Tuning a minibinder against a streptococcal radical SAM protein

The surface this binder covers, on a radical SAM protein from Streptococcus, is made of short stretches of helix and the loops beside them. It mixes hydrophobic side chains with charged ones, mostly lysine and arginine. The binder is a 74-residue miniprotein of helices and strands. Every structure and outcome here is a computer prediction, and none has been tested at the bench.

Target sequence: MLIVKEMEKSLAERKQFIDKSIQHVINNNEKAFISPILYDVLISMIYKSTNRTFCDDIDPSNTLTYDVDGSKKLCFRFWGTHNSPKAESFNNKDNFEKCKNCWCRGMCLECVANVIDGYSSVISEDGEFLECSKPELMEYCIKQIIYLSKDREKLSRLVNNFRGFIRYA

Starting binder: MEDVDLRVTKFNKDGSVALEITVDDIGEHPDAGEDILDALDQLALAADEEFDVGDEFEYLNDDGNTIIVELIEV

The predicted pose of the binder on its target:
């Protein structure tokens, strides 16, 4: 549902969802569906990590995943099916011209299985870059968080409630 | 309420400016997004101070660089 929801929304509606997500996290520390843009920004703020990959879980140095028959899989999304030979090249942001020069490269996450299945709004199943609104949405999101810095109790609550939120994810 | 921005200035250890950036200019500095996010996280940790337009907040980042964060009017 999350993928369909984002793909069907205008840019203005996606910004509104960011706004609602920010208010939800400020007011609650319980799990809910929030904007994936806000999620990516807050994860990057908290872990201070920048990655050349969209997903760390398919890197065998980080994660080992096995199917019920004992065969090694890239991640749980490939249970009962074949690993994709394209997965590693799709996971490397430096393989995409627009991504390697993108200012939000270090914070952008994308499910490689969704790319392969044709469900990504960013990269086609053939590895071609689709029109990506993430730089504009991330800038908008960061600007809303900057506005909260005038009320630092709310900014602190956003970050602290999000830490509680992801503990159970 | 989109008429503010954050100016983040990172200083080299010798006191010279290594980087000065705002979110409005972030597209011109593809590697500086991390410095913006670090500044926001540090502001969140220091929650008991007022921070108005023109105020500055100073801290040391994990690499030992001095960072000055200013709330500016756009």
């Amino acid at each position: 549902m999350l993928i369909v929801k984002e793909m069907e929304k205008s840019l203005a509606e996606r910004k509104q969802f960011i706004d609602k997500s920010i208010q939800h996290v400020i007011n609650n520390n319980e799990k809910a569906f929030i904007s994936p843009i806000l999620y990516d920004v807050l994860i990057s703020m908290i872990y201070k990590s920048t990655n050349r990959t969209f997903c760390d879980d398919i890197d065998p140095s980080n994660t080992l995943t096995y199917d019920v028959d004992g065969s090694k899989k890239l991640c749980f999304r490939f249970w009962g099916t074949h690993n994709s030979p394209k997965a590693e090249s799709f996971n490397n942001k430096d393989n995409f011209e627009k991504c390697k020069n993108c200012w939000c490269r270090g914070m952008c996450l994308e499910c490689v299985a969704n790319v392969i299945d044709g469900y990504s709004s960013v990269i086609s199943e053939d590895g071609e870059f689709l029109e990506c609104s993430k730089p504009e949405l991330m800038e908008y999101c960061i600007k809303q968080i900057i506005y909260l810095s005038k009320d630092r109790e709310k900014l602190s609550r956003l970050v602290n409630n999000f830490r509680g939120f992801i503990r159970y994810a | 309420m989109e008429d503010v921005d954050l100016r983040v200035t990172k200083f080299n250890k010798d006191g010279s400016v290594a980087l000065e950036i705002t979110v409005d200019d972030i597209g011109e500095h593809p590697d500086a997004g991390e410095d913006i996010l670090d500044a926001l996280d540090q502001l969140a940790l220091a929650a008991d101070e007022e921070f108005d337009v023109g105020d500055e907040f100073e801290y040391l980042n994990d690499d030992g660089n001095t960072i000055i964060v200013e709330l500016i009017e756009v």

At the outset, the binder's second helix lays Leu37 and Leu40 against hydrophobic target residues, while its Asp38 and Asp41 pair with the target's Lys48. All mutations are in the binder, and each variant is built on the running best and compared with it.

1. Does changing leucine 45 to serine and glutamate 50 to aspartate strengthen, weaken or preserve binding? It strengthens it, by this prediction, and the pair joins the running best. Position 45, in the second helix, has no lasting target contact either way. In the following loop, Glu50 only grazes the target's Arg152, whereas the shorter Asp50 hydrogen bonds to its backbone. The binder's Phe51 also gains a backbone hydrogen bond with the target's Ser149. A better seated loop is a plausible cause, though neither mutation is tried alone.

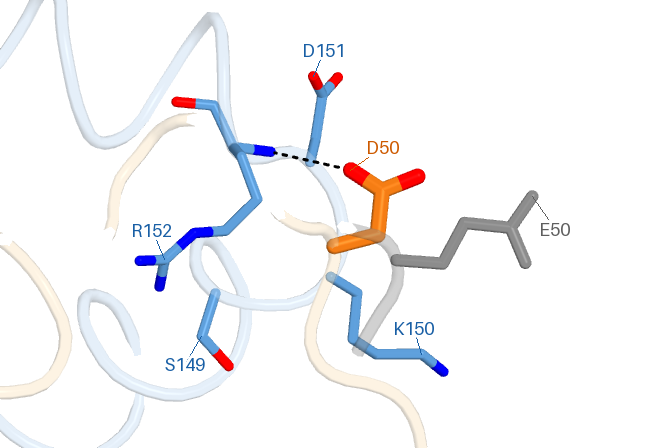
Glutamate 50 to aspartate beside the target's Ser149 to Arg152, with the old side chain gray, the new one orange and target residues blue. These views use one predicted model apiece and draw its polar contacts as dashes; the text follows the consensus of the predictions, so the two can differ.

2. With leucine 6 changed to glutamate and leucine 40 to serine, would the binder lose grip? Yes, its predicted grip loosens sharply. Glu6, in the first strand, still meets the target's Ile146, but brings a charge to a greasy spot. Ser40 keeps Leu40's contact with the target's Met45 and loses Ile142. Both mutations put polar groups against hydrophobic surface, so either could be responsible.

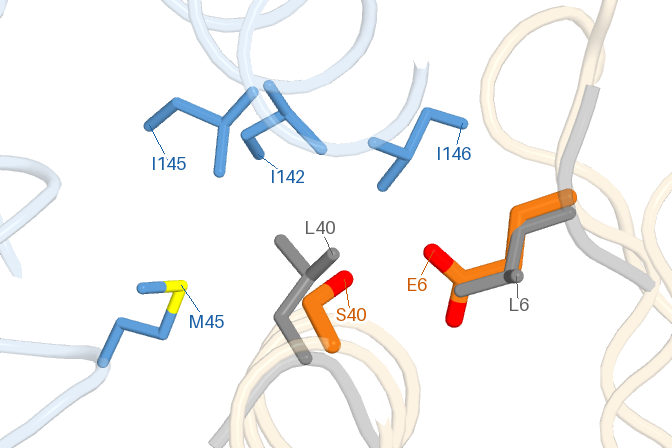
Leucine 40 to serine and leucine 6 to glutamate, with the target's Met45, Ile142, Ile145 and Ile146.

3. Is the binder improved by glutamate 2 to valine and alanine 46 to aspartate? It appears not; predicted binding hardly changes, and the running best stays. Both sit in loops. Residue 2 only brushes the target's Tyr147 before and after, and residue 46 bonds to the target's Arg152 through its own backbone, which aspartate can do as well as alanine.

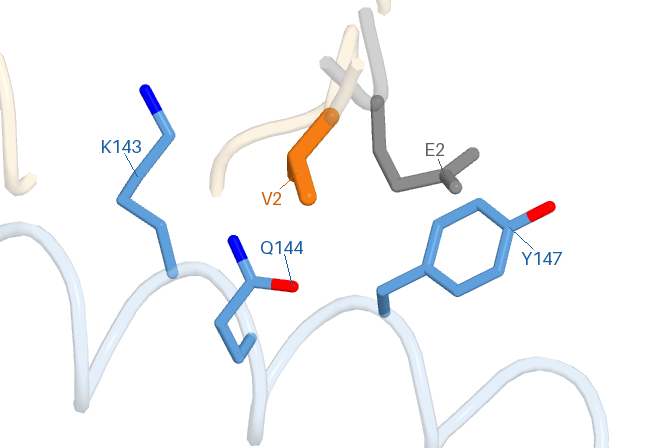
Glutamate 2 to valine near the target's Lys143, Gln144 and Tyr147.

4. Should leucine 40 to phenylalanine go into affinity maturation? No; it is predicted to undermine binding severely. The ring keeps leucine's contacts with the target's Met45 and Ile142 and adds Ile145 and Ile146. Farther along, however, the binder's Leu43 and Phe51 let go of the target's Ser149, and Asp50 loses its bond to the target's Arg152. The extra bulk may wedge the helix outward and unseat the loop.

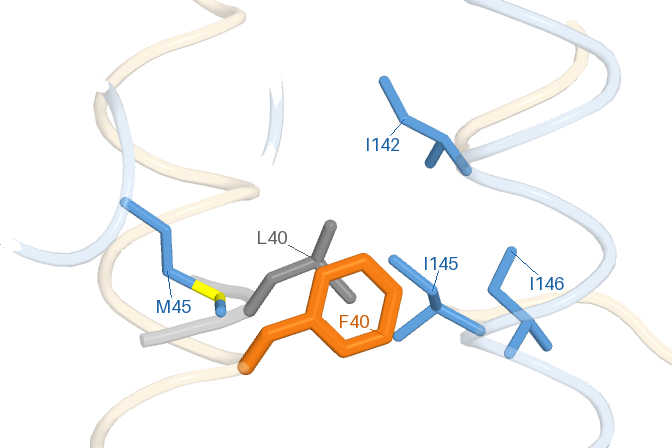
Leucine 40 to phenylalanine among the target's Met45, Ile142, Ile145 and Ile146.

5. What is the best estimate for proline 30 to valine with aspartate 50 to asparagine? Binding is preserved, by this estimate, and neither is kept. Val30, early in the second helix, rests against the target's Asn101, which proline only skims. Asn50 retains the bond to the target's Arg152 backbone and adds one to that of Lys150. This suggests position 50 can do its job without a negative charge.

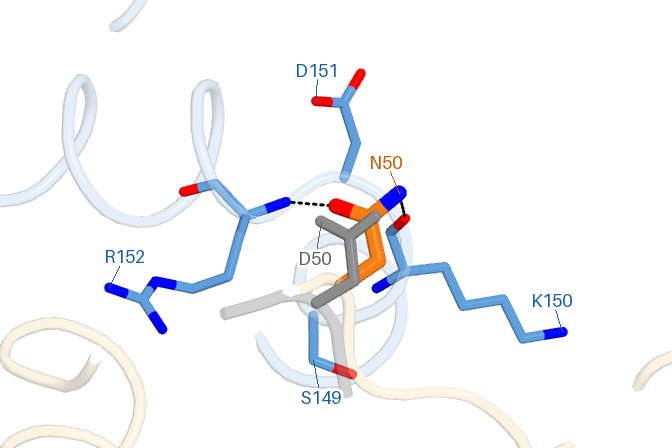
Aspartate 50 to asparagine beside the target's Ser149, Lys150, Asp151 and Arg152.

6. Would aspartate 41 to asparagine cost the binder its grip? No, its grip is predicted to tighten, and this becomes the running best. Asp41, in the second helix, forms a salt bridge with the target's Lys48. Asn41 still lies against that lysine but hydrogen bonds to the backbone of the target's Met45 and Ile46. An amide can donate hydrogen bonds to backbone carbonyls, which a carboxylate cannot, and that probably explains the gain. Meanwhile the binder's Asp62 picks up a salt bridge to the same lysine.

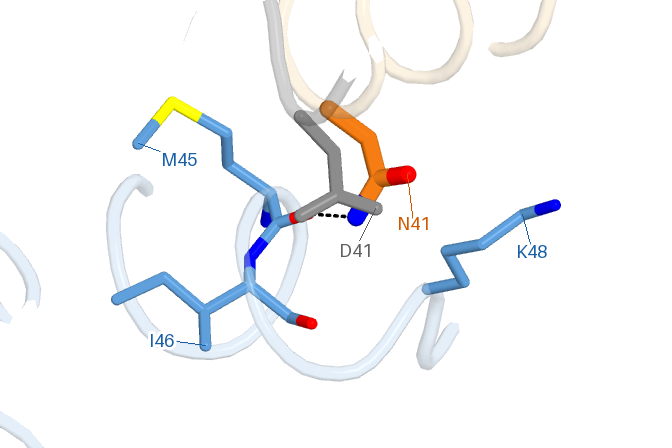
Aspartate 41 to asparagine with the target's Met45, Ile46 and Lys48.

7. Do methionine 1 to arginine and glutamate 49 to glutamine improve the binder? Apparently not; modelled binding stays about level, so both are left behind. Arg1 settles against the target's Tyr147, where Met1 now has no stable contact. Loop residue 49 stays at the fringe of the target's Arg152. The binder's Leu43 and Asp50 lose hydrogen bonds to that arginine, so gains and losses may cancel.

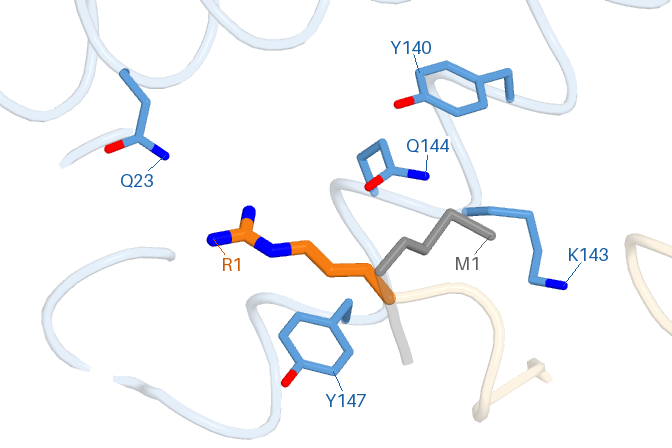
Methionine 1 to arginine near the target's Tyr140, Lys143, Gln144 and Tyr147.

8. Are aspartate 5 to glutamate and aspartate 24 to leucine worth taking forward? No; together they are predicted to weaken binding greatly. Asp5, in the first strand, leans on the target's Lys143, while Asp24, in the first helix, makes a salt bridge to it. Both replacements barely reach that lysine, and the binder's Val23 and Leu40 lose the target's Ile142. Leu24 does remove a like-charge pairing with the target's Glu139, but it offers the lysine no polar partner, which may be part of the cost.

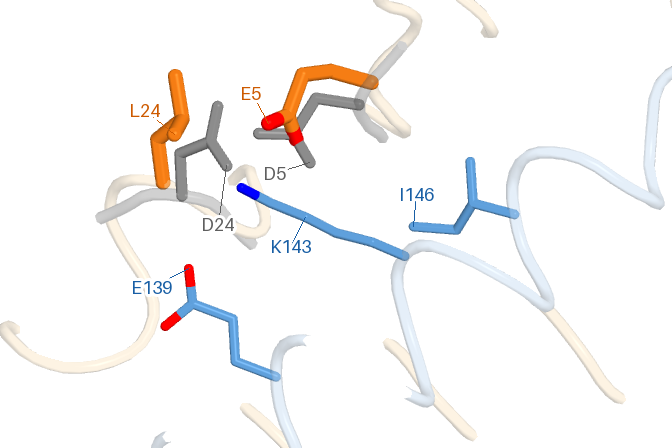
Aspartate 5 to glutamate and aspartate 24 to leucine, with the target's Glu139, Lys143 and Ile146.

9. Do isoleucine 26 to tryptophan and proline 30 to methionine strengthen, weaken or preserve binding? They weaken it a great deal, by this prediction. Trp26, in the first helix, keeps isoleucine's contact with the target's Trp103 and reaches Ile142, while Met30 settles on the target's Asn101. Yet the binder's Leu37 loses the target's Met107, and its first strand slips off the target's Lys143. Two larger side chains may crowd this end of the interface.

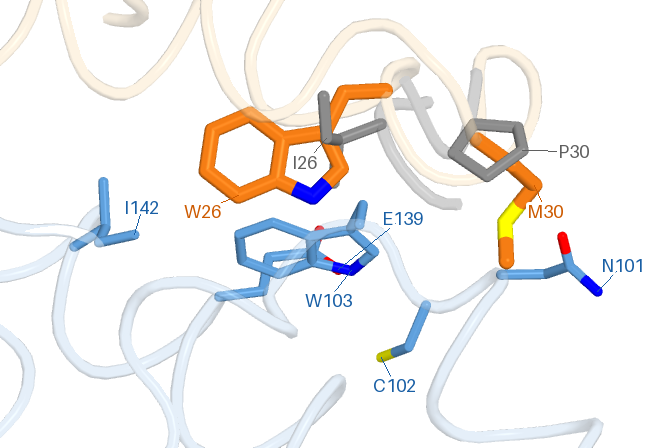
Isoleucine 26 to tryptophan and proline 30 to methionine, with the target's Asn101, Trp103 and Ile142.

10. If aspartate 5 became tyrosine and leucine 43 became asparagine, would the grip loosen? Yes, and by a lot in the model. Tyr5 leaves the target's Lys143 and only grazes Ile146. Leu43, in the second helix, sits against the target's Ser149 and bonds through its backbone to Arg152, whereas Asn43 makes only glancing contact with the target's Ser149 and Leu155. Each mutation gives up a hold, and their costs cannot be separated.

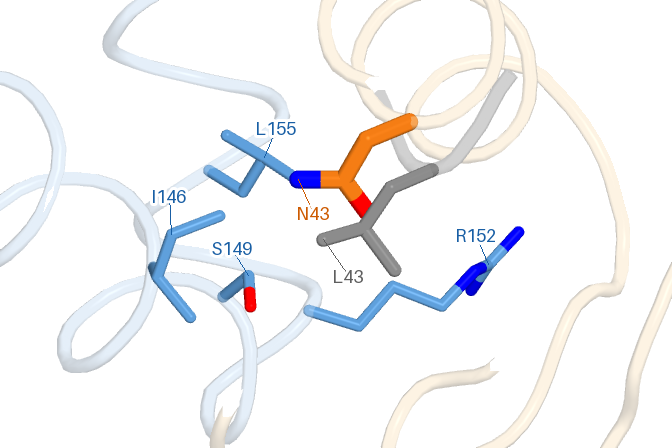
Leucine 43 to asparagine near the target's Ile146, Ser149, Arg152 and Leu155.

11. Is the binder better with leucine 37 to isoleucine and aspartate 38 to arginine? It appears not; predicted binding is much the same, and the running best stands. Ile37 keeps the target's Ser44 and Met107 but misses Met45. Arg38 gives up the salt bridge to the target's Lys48, and the binder's Asn41 loses its bond to the target's Ile46. The contacts do not explain why these losses cost so little.

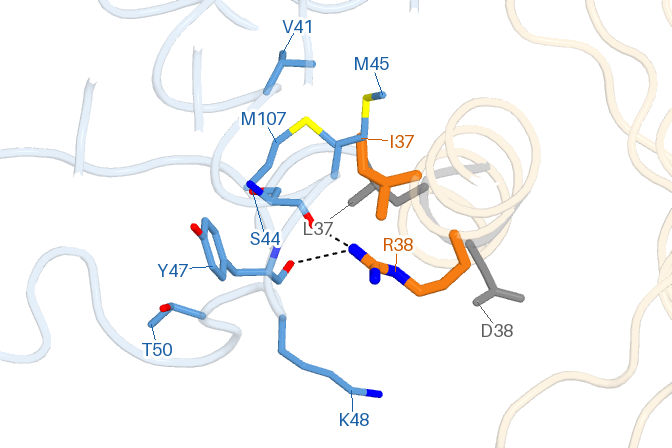
Leucine 37 to isoleucine and aspartate 38 to arginine, with the target's Ser44, Met45, Lys48 and Met107.

12. Should aspartate 62 to tyrosine go into affinity maturation? It is optional; predicted binding seems unaffected, and it is not carried forward. This loop position loses its salt bridge with the target's Lys48, and tyrosine finds no lasting contact. The bridge may be worth little, or new bonds from the binder's Pro30 and Asp31 to the target's Arg105 may compensate.

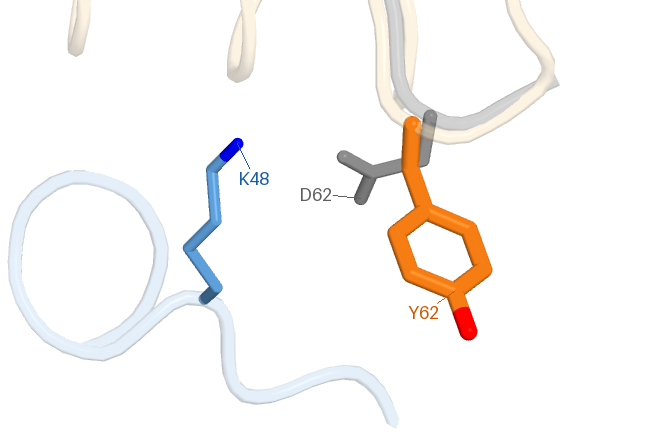
Aspartate 62 to tyrosine near the target's Lys48.

13. What is the best estimate for leucine 40 to alanine? Binding weakens, by this estimate. Alanine still touches the target's Met45 but cannot reach Ile142 or Ile146, and the neighboring Asn41 loses its hydrogen bonds to the target's backbone. With phenylalanine also faring badly, as does the variant containing serine, this site seems to call for a hydrophobic side chain of leucine's size.

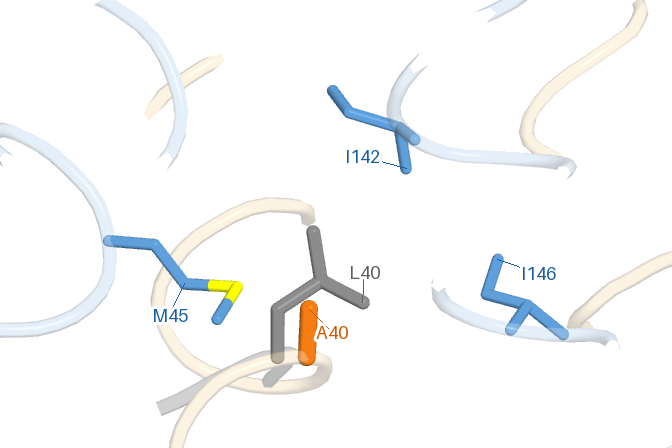
Leucine 40 to alanine with the target's Met45, Ile142 and Ile146.

14. Would proline 30 to lysine and aspartate 52 to alanine make the binder lose grip? Yes, its modelled grip loosens. Lys30 hovers near the target's Lys100 and Asn101, and loop residue Ala52 loses aspartate's faint contact with the target's Lys150. Adding positive charge and removing negative charge near lysines could be unfavorable, but such light contacts leave the cause uncertain.

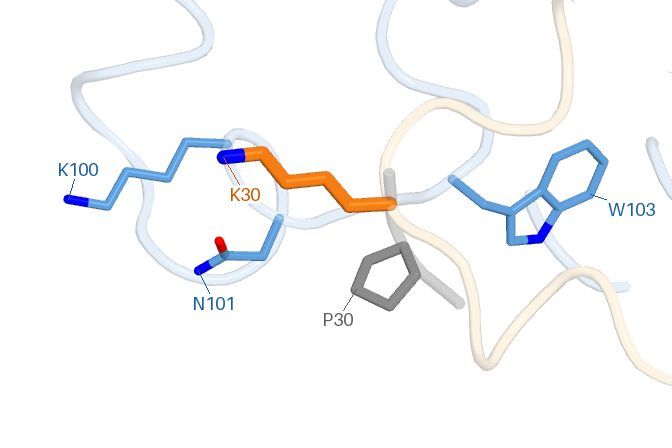
Proline 30 to lysine near the target's Lys100, Asn101 and Trp103.

15. Is the binder improved by leucine 6 to proline and phenylalanine 51 to tryptophan? It appears not; predicted binding worsens substantially. Pro6 still meets the target's Ile146, but proline lacks the backbone NH used in strand pairing, and the nearby Val4 loses its bond to the target's Lys143. Trp51 abandons both phenylalanine's packing and its backbone bond with the target's Ser149. A distorted strand, a displaced loop or both could be at work.

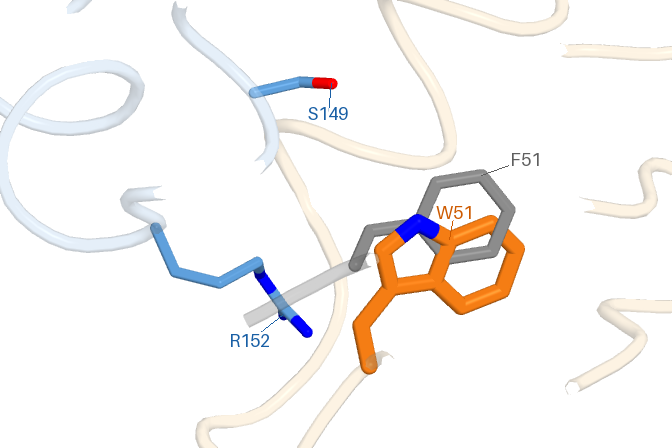
Phenylalanine 51 to tryptophan beside the target's Ser149 and Arg152.

16. Are aspartate 24 to serine and glycine 33 to leucine worth taking forward? Yes; they are predicted to boost binding, and both enter the running best. Ser24 swaps the salt bridge to the target's Lys143 for a hydrogen bond and, unlike leucine, stays a polar partner while shedding the charge near the target's Glu139. Gly33, in the second helix, scarcely reaches the target's Trp103, but Leu33 fills the space against Trp103, Gly106 and Met107. Leucine also favors a helix more than glycine does. Either mutation, or both, may supply the gain.

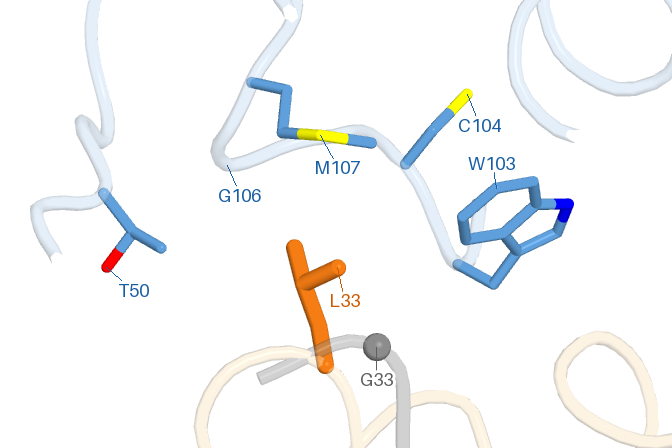
Glycine 33 to leucine with the target's Trp103, Gly106 and Met107.

The best design overall is variant 16, which carries Ser24, Leu33, Asn41, Ser45 and Asp50. It is predicted to bind far better than the start, and its interface is modelled with confidence.

Final binder: MEDVDLRVTKFNKDGSVALEITVSDIGEHPDALEDILDALNQLASAADEDFDVGDEFEYLNDDGNTIIVELIEV

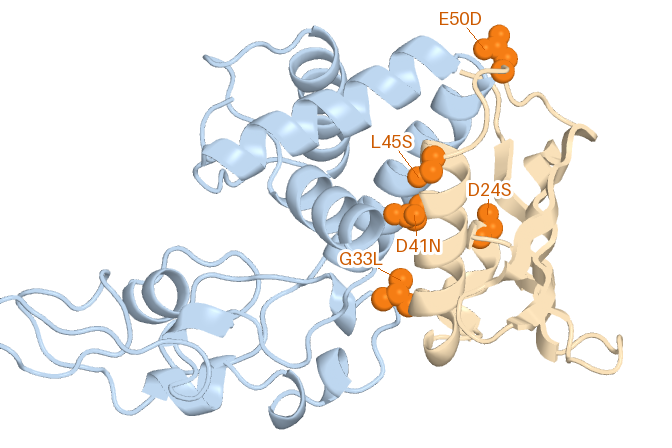
The final complex, with the target pale blue, the binder pale orange and side chains that differ from the start as orange spheres.

The predictions favor a binder whose second helix fits the target's hydrophobic surface closely. Leucine at 40 spans the target's Met45, Ile142 and Ile146, leucine at 33 covers its Trp103 and Met107, and leucine or isoleucine serves at 37. The binder's Leu6, Ile26, Leu43 and Phe51 look worth keeping, though each is changed only alongside another mutation.

For polar contacts, the predictions favor asparagine at 41 and aspartate or asparagine at 50, both bonding to the target's backbone, and a small polar residue at 24 facing the target's Lys143. Individual salt bridges to the target's Lys48 seem dispensable. They disfavor shrinking or enlarging residue 40 and, less certainly, polar or proline replacements for the interface leucines, tryptophan at 26 or 51, and changes that pull the first strand away from the target's Lys143.